Nanobody designs against a Thermoplasmata DUF2175 domain-containing protein

The starting design was a 124-residue nanobody that met its target, a DUF2175 domain-containing protein from Thermoplasmata, mainly through CDR3. Structures and effects on binding all came from a predictive model's assessment of the interface, and none was measured.

Target sequence: MEYKCYICKKAFRSGEKFTFTKEGSVHLDCFVSDKRLKIEENKIEKLRTLSLILDYELTYLVELLNIKPEDDESKEITRQKIKELEKASGETTKMIYEL

Starting nanobody: QVKLEESGGGLVQAGGSLRLSCAASERTFDDGGSAWFRQAPGAEREFVAVILGIDGRTYYADSVKGRFTISRDNAKVTVYLQMNNLKREDTAVYFCAVGYSRRYVDEPEKYAYWGQGTQVTVSS

Predicted structure:
Amino acid sequence: MEYKCYICKKAFRSGEKFTFTKEGSVHLDCFVSDKRLKIEENKIEKLRTLSLILDYELTYLVELLNIKPEDDESKEITRQKIKELEKASGETTKMIYEL
Amino acid sequence: QVKLEESGGGLVQAGGSLRLSCAASERTFDDGGSAWFRQAPGAEREFVAVILGIDGRTYYADSVKGRFTISRDNAKVTVYLQMNNLKREDTAVYFCAVGYSRRYVDEPEKYAYWGQGTQVTVSS
């Protein structure tokens, strides 16, 4: 068993960008595309902006998870930064979800 | 600094049960996953199960789903793997691991801290 996108039902490959909503895990592109089909025209620019912010946050998360630090201090630095981006991407995801 | 120590391995007959424990030297559950991996002789290390720190969700490899249960002791930094209906194919060294994130939890290279492993041998 593995995580699956709740929209396309496919598993996440290593490095693919995805996020979490109360409906489960979802590919970034699936999440944004689905939201765009459902929102009013006057919210499209906000969706575009938030989607770019989330894309950057998730891209950074993917790269942080590949650092593989070798001593305890470096591991802790990396862990704290990942935690910060998990929080930031979660907030951005919520803003998109509630559009 | 996190140190992980597995215990509970041993020899068991097919169809039997074992319970593995993983004790952490400090709290590690808040922002990542605690997982079990296993490695049979001549094979690559494979994902078995994970419990997420943030919400307690669990995920299992298809080969163990319905037979194994991962759990944790919230009063201590201990993670358990209850293994039921053991099969010869379950013979392996079992490792606990702690990662930074709830993402890519079936990938061993995404885990920061590892125990030294405990042997599980299932005889016929």

Numbering runs sequentially along each chain, without an antibody scheme. Binder R103 lay between the target's strand residues F18 and F20 and its helical residues L61 and L65, forming a salt bridge with target E86. Binder Y104 covered the target's loop at S14 and G15, while binder Y100 rested along the helix bearing K75, R79 and I82. Outside CDR3, binder D31 paired with target R79, and binder Y59 leaned against target M1 and Y3.

Every edit below was to the binder, and each variant was compared with the parent, the best design up to that point.

1. R102→Y, Y104→S and E107→G gave a much poorer predicted binder, and the parent was kept. The model could not place this variant reliably. In the parent, Y104 had covered target S14, G15, F18 and L65, E107 had hydrogen-bonded to target S14, and R102 had lain against target F20. Shrinking the first two side chains plausibly stripped away much of that surface.

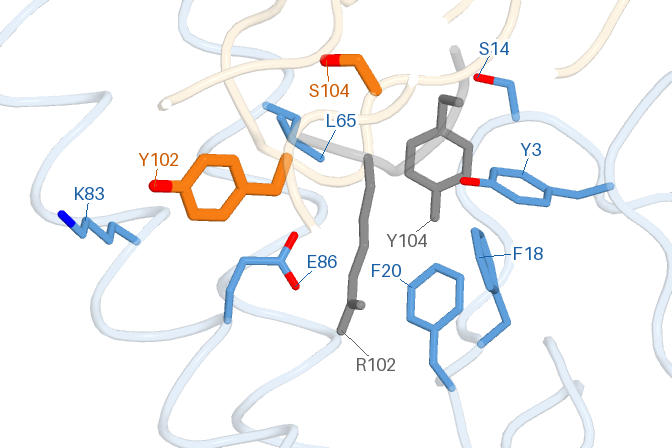
Y104→S and R102→Y overlaid on the parent's pose near target Y3, S14, F18 and F20, with old side chains gray, new ones orange and target residues blue. Each close-up shows one of several predicted models, with close polar atoms joined by dashes; a bond that most other predictions lack is treated as absent in the text.

2. Y104→L with E107→R underperformed in silico and was dropped. Leucine kept only target F18 among the tyrosine's partners and lost the hydrogen bond to the target's E16 backbone. Arginine traded target S14 for a bond to the backbone of target F12. That new bond apparently did not make up for the reduced coverage of the loop.

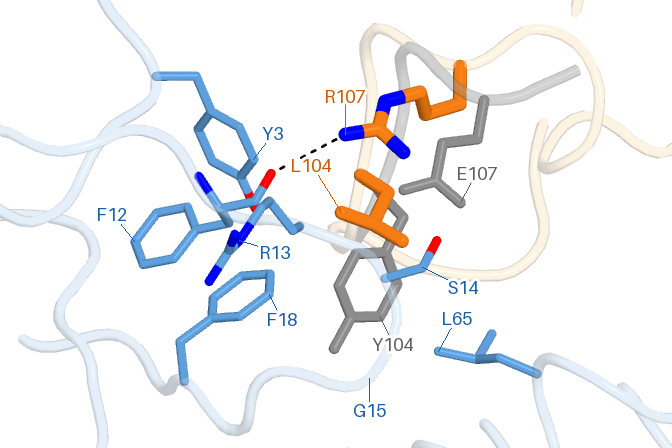
Y104→L and E107→R beside target F12, S14, G15 and F18.

3. E107→W, E109→Y and A112→Y were together expected to hurt badly and were not kept. No dependable pose emerged. The original residues had met target S14, K68 and K75 respectively, the last through the binder's backbone. Three large rings may have crowded these polar contacts, but the responsible edit could not be identified.

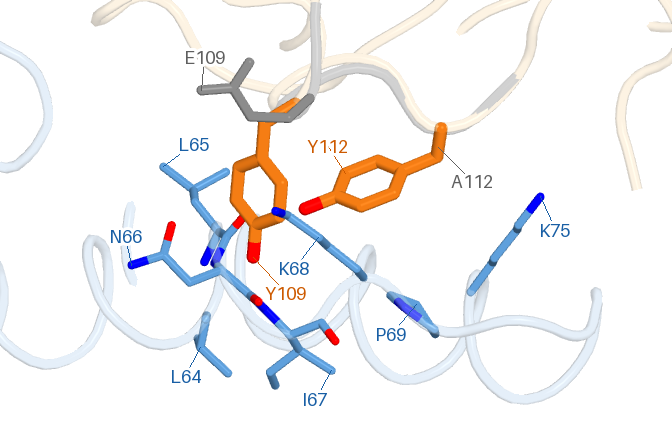
E109→Y and A112→Y superimposed on the parent's pose near target N66, K68 and K75.

4. Y59→L, Y104→N and V105→I made a poorer predicted binder, so the parent stayed. L59 in CDR2 touched target E2 instead of M1 and Y3. N104 only grazed the target's loop and L65, and I105 lost the valine's faint contact with target Y3. Both tyrosine sites had given up a broad ring, which probably mattered more than the conservative valine edit.

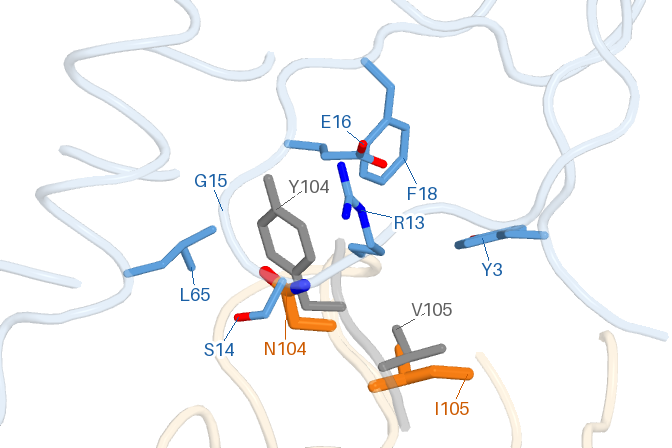
Y104→N and V105→I near target Y3, S14, G15 and L65.

5. Y100→L, Y104→R and D106→E underperformed severely in silico and were discarded. The binding geometry was uncertain. D106 had made no lasting contact, whereas the two tyrosines had covered the target's K75 helix and S14 loop. Losing both rings at once was the likelier cause.

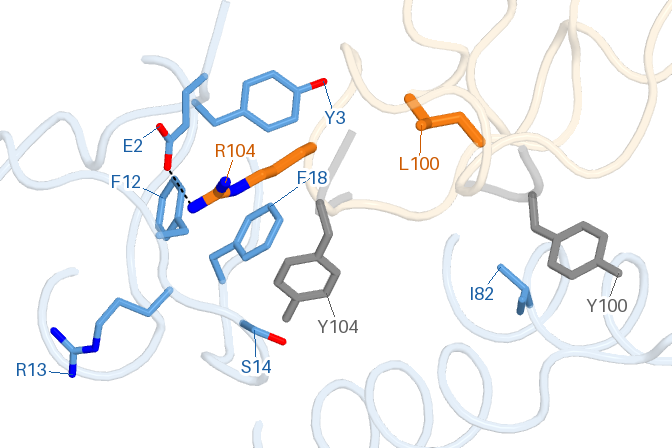
Y104→R and Y100→L with target R13, S14, F18 and I82.

6. L52→I, R103→E and Y104→F produced a far poorer predicted binder, which was set aside. The model settled on no credible arrangement. L52 in CDR2 had only brushed target Y3, but R103 had paired with target E86, so glutamate there would be expected to turn attraction into repulsion. Phenylalanine also removed the hydroxyl that probably bonded Y104 to the target's E16 backbone.

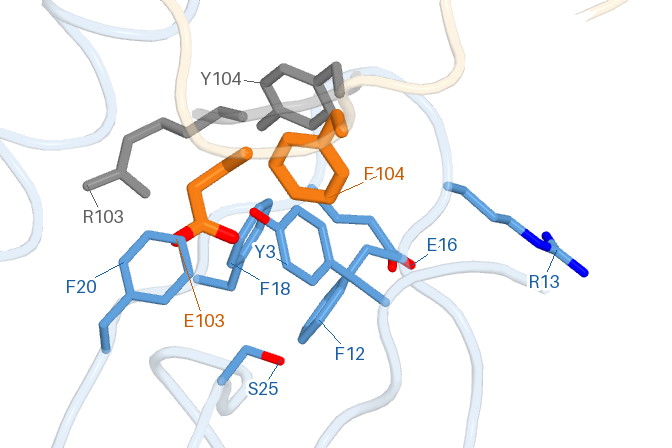
R103→E and Y104→F laid over the parent's pose near target E16, F18 and F20.

7. S101→K, R102→H and E109→S were expected to hurt greatly, and the parent stood. This variant could not be docked with confidence. The small S101 had sat against target L65 while hydrogen-bonding to target E86, and lysine may have been too long for that space despite its complementary charge. Contacts from R102 to target F20 and from E109 to target K68 were also at stake.

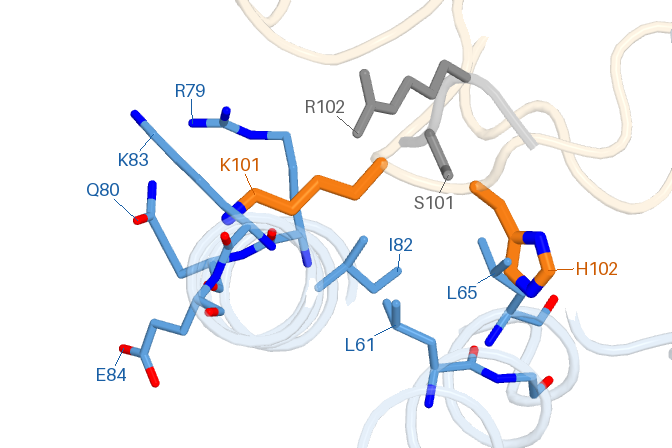
R102→H and S101→K placed on the parent's pose near target L61, L65, I82 and K83.

8. L52→W, Y59→N and E107→F underperformed by a wide margin in silico and were rejected. W52 made fuller contact with target Y3, but N59 lost target M1 and scarcely reached Y3. F107 still lay against target S14 without the hydrogen bond. Binder Y100 and K110 also lost touch with target T78 and L65 respectively. These modest changes did not fully explain so large a decline.

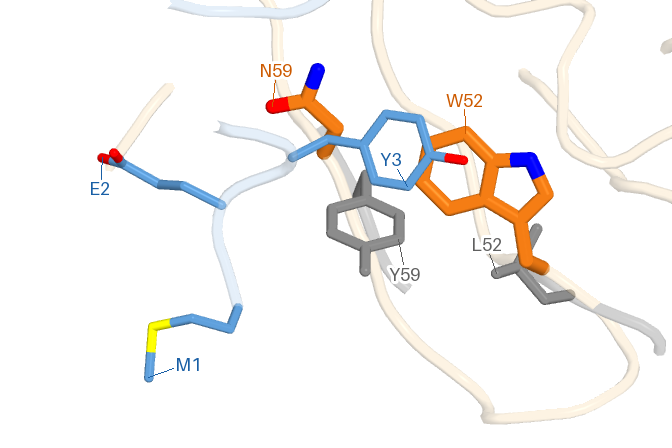
Y59→N and L52→W beside target M1, E2 and Y3.

9. Y59→F, S101→W and Y113→D yielded a much poorer predicted binder and went no further. Its placement was unresolved. Tryptophan, like lysine earlier, may have overfilled the serine's site between target L65 and E86. Aspartate also removed the ring that Y113 had laid against target K75.

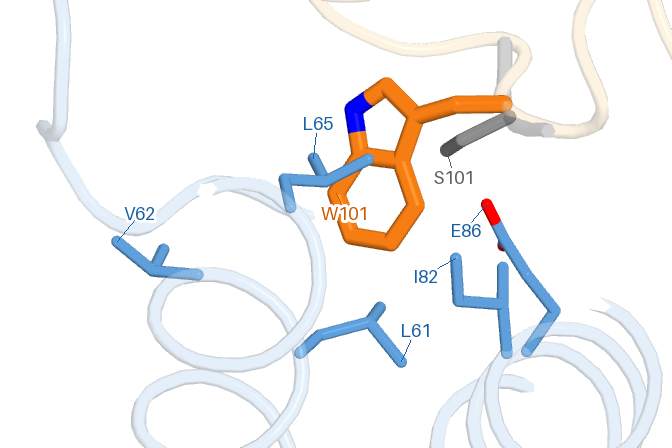
S101→W among target L61, V62, L65, I82 and E86.

10. D31→N, Y59→N and E109→L were expected to hurt substantially and were not adopted. There was no trustworthy pose to inspect. Neutralizing D31 in CDR1 ruled out its salt bridge with target R79, while leucine removed an acid beside target K68. Lost charge complementarity and the missing Y59 ring could each have contributed.

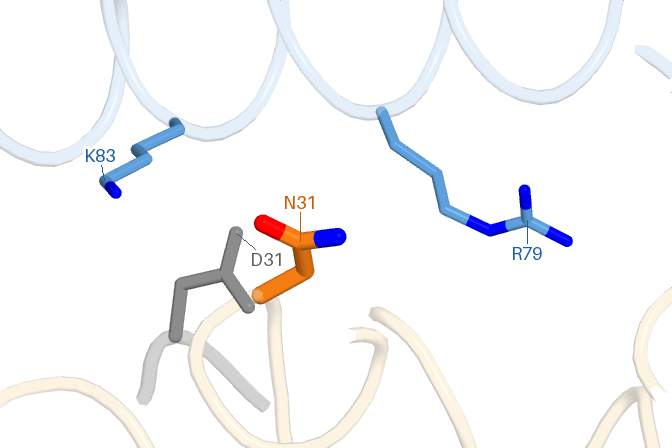
D31→N next to target R79 and K83.

11. L52→I with Y100→F outperformed the parent in silico and replaced it. F100 retained target K75, R79 and I82 but gave up P69 and T78, and I52 lost the leucine's marginal contact with target Y3. Binder Y104 gained target V62. A ring without a hydroxyl may suit the isoleucine and the aliphatic stems of the target's basic residues, although neither edit was tested alone.

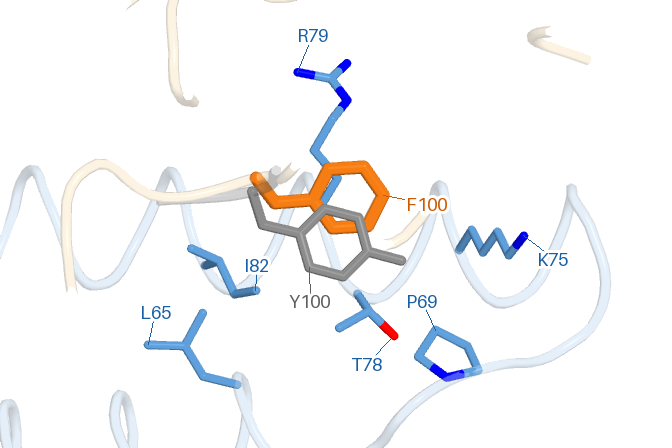
Y100→F beside target P69, K75, R79 and I82.

12. R102→S, R103→Y and A112→N gave a better predicted binder, which became the parent. Y103 kept the hydrogen bond to the target's F18 backbone and reached target L58, while giving up L65 and the E86 salt bridge. S102 lost target F20 but hydrogen-bonded to E86 through both backbone and side chain. N112 preserved the backbone bond to target K75.

Elsewhere, binder Q1 gained a bond to target D72 and binder V105 settled against target Y3, while the binder's E109 lost target K68 and its K110 lost target N66. The likely benefit was a division of labour, with tyrosine filling the hydrophobic pocket and its neighbour satisfying the target's acid.

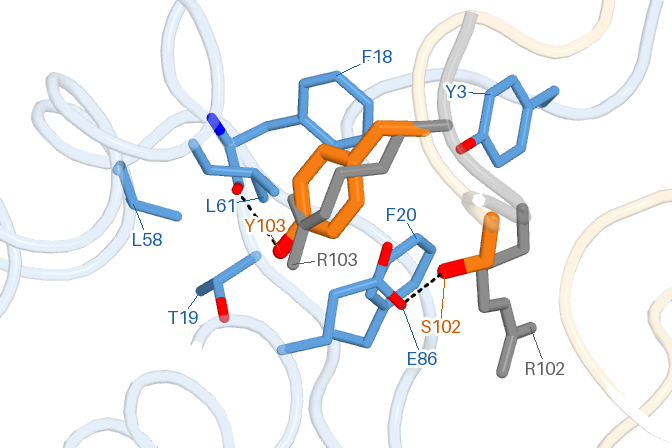
R103→Y and R102→S among target F18, F20, L58, L61 and E86.

13. S102→A, Y103→R and Y104→F underperformed in silico, leaving the parent in place. Arginine recovered the salt bridge with target E86 but lost L58, and alanine lost both hydrogen bonds to E86. F104 still covered the target's loop, yet no longer bonded to E16 or reached V62. This was consistent with a useful hydroxyl at position 104, though the accompanying edits confounded the comparison.

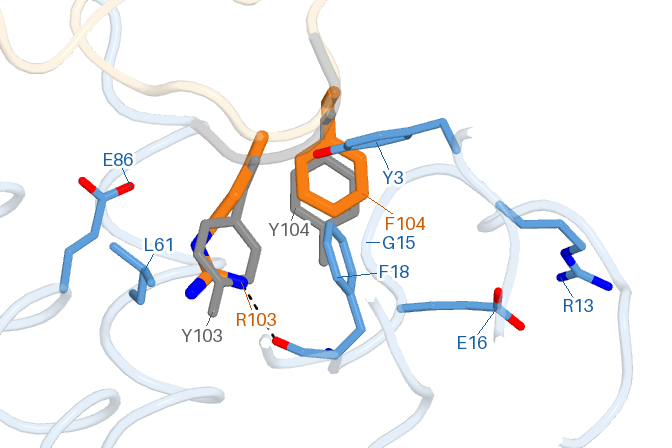
Y103→R and Y104→F near target G15, E16, F18, L61 and E86.

14. G53→A, R57→K and S102→M were together expected to help, and all were carried forward. M102 kept the backbone bonds to target Y3 and E86, exchanging serine's side-chain bond for close contact with target F20 and E86. Neither A53 nor K57 in CDR2 held a persistent contact, while binder T28 in CDR1 gained hydrogen bonds to target R79. Methionine's flexible, nonpolar chain covering F20 was a plausible contributor, but its effect was not isolated.

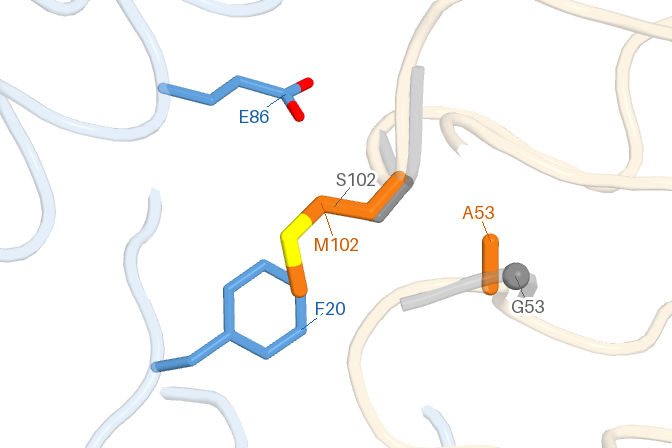
S102→M and G53→A, with target F20 and E86.

15. S101→T with Y103→R was a poorer predicted binder and was not retained. Threonine reproduced serine's contacts with target L65 and E86. Arginine again traded target L58 for the E86 salt bridge. In CDR1, binder T28 lost its bonds to target R79, and binder D31 lost a salt bridge to target K83. Together with variant 13, this suggested that filling the pocket was worth more than pairing the charge.

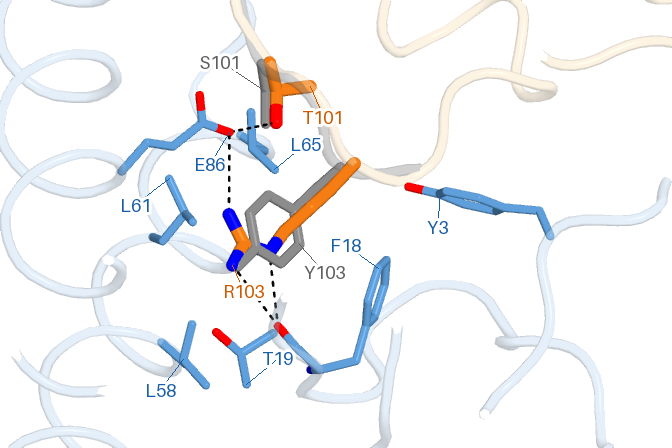
Y103→R and S101→T near target F18, L58, L61, L65 and E86.

16. T28→Y, Y103→S and Y104→F underperformed heavily in silico and were abandoned. The model found no convincing fit. Serine was presumably too small to span the pocket formed by target F18, F20, L58 and L61. The other edits endangered T28's bonds to target R79 and Y104's bond to target E16.

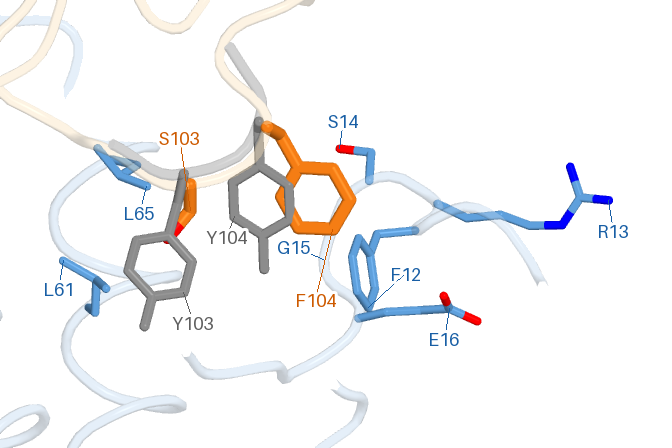
Y104→F and Y103→S mapped onto the parent's pose near target S14, G15, E16 and L61.

17. T28→A, F100→W and Y103→F were expected to hurt, so the parent remained. F103 touched the same pocket residues as tyrosine but lost the bond to the target's F18 backbone, and A28 let go of target R79. W100 added target P69 and T78, while binder N112 lost its bond to target K75 and binder Q1 its close contact with target D72. A larger ring apparently could not offset the missing hydrogen bonds.

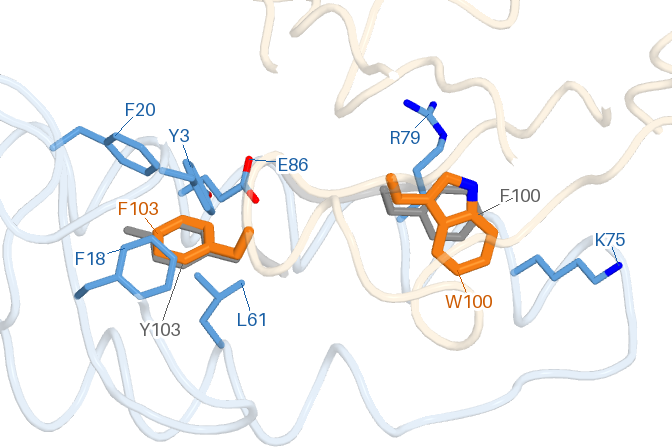
Y103→F and F100→W with target F18, F20, L61, K75 and R79.

18. F100→S, K110→R and Y113→L made a far poorer predicted binder, and the parent was retained. S100 kept only target R79, and R110 made just glancing contact with target L65. L113 lost the tyrosine's contact with target K75 and its hydrogen bond to E76. Binder T28 also released target R79. Removing two rings probably loosened the hold along this whole helix.

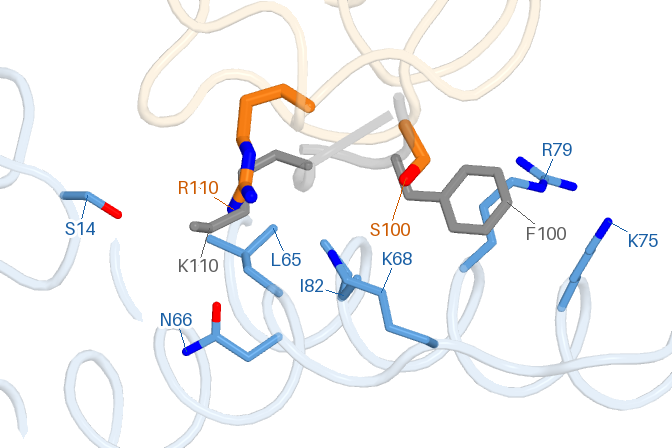
F100→S and K110→R near target L65, K68, K75, R79 and I82.

The best design overall was variant 14, a far better predicted binder than the start, with a confidently modelled interface. It carried L52→I, G53→A, R57→K, Y100→F, R102→M, R103→Y and A112→N.

Final nanobody: QVKLEESGGGLVQAGGSLRLSCAASERTFDDGGSAWFRQAPGAEREFVAVIIAIDGKTYYADSVKGRFTISRDNAKVTVYLQMNNLKREDTAVYFCAVGFSMYYVDEPEKYNYWGQGTQVTVSS

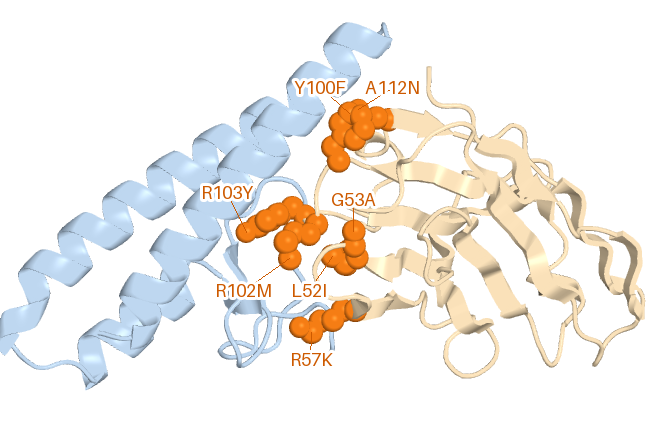
The whole final complex, with the target pale blue, the binder pale orange and side chains that differ from the start as orange spheres.

Because edits always came in groups, the preferences at single positions remained inferences. The predictions favored a CDR3 core of rings with well-placed hydrogen bonds. Tyrosine at binder 103 filled the pocket of target F18, F20, L58 and L61 while bonding to the F18 backbone. Tyrosine at 104 covered the target's S14 loop and bonded to E16, and every variant replacing it fared worse. Phenylalanine at 100 suited target K75, R79 and I82. Between these rings, the model favored a small serine at 101 for target E86 and methionine at 102 against target F20.

Around that core, the predictions favored keeping binder T28 and D31 on the target's basic R79 and K83, binder E107 on target S14, binder Y59 on target M1 and Y3, and binder Y113 on target K75 and E76. They disfavored designs with bulk at 101, an acid at 103, small replacements for the central rings, or aromatic residues in place of the polar contacts at the rim.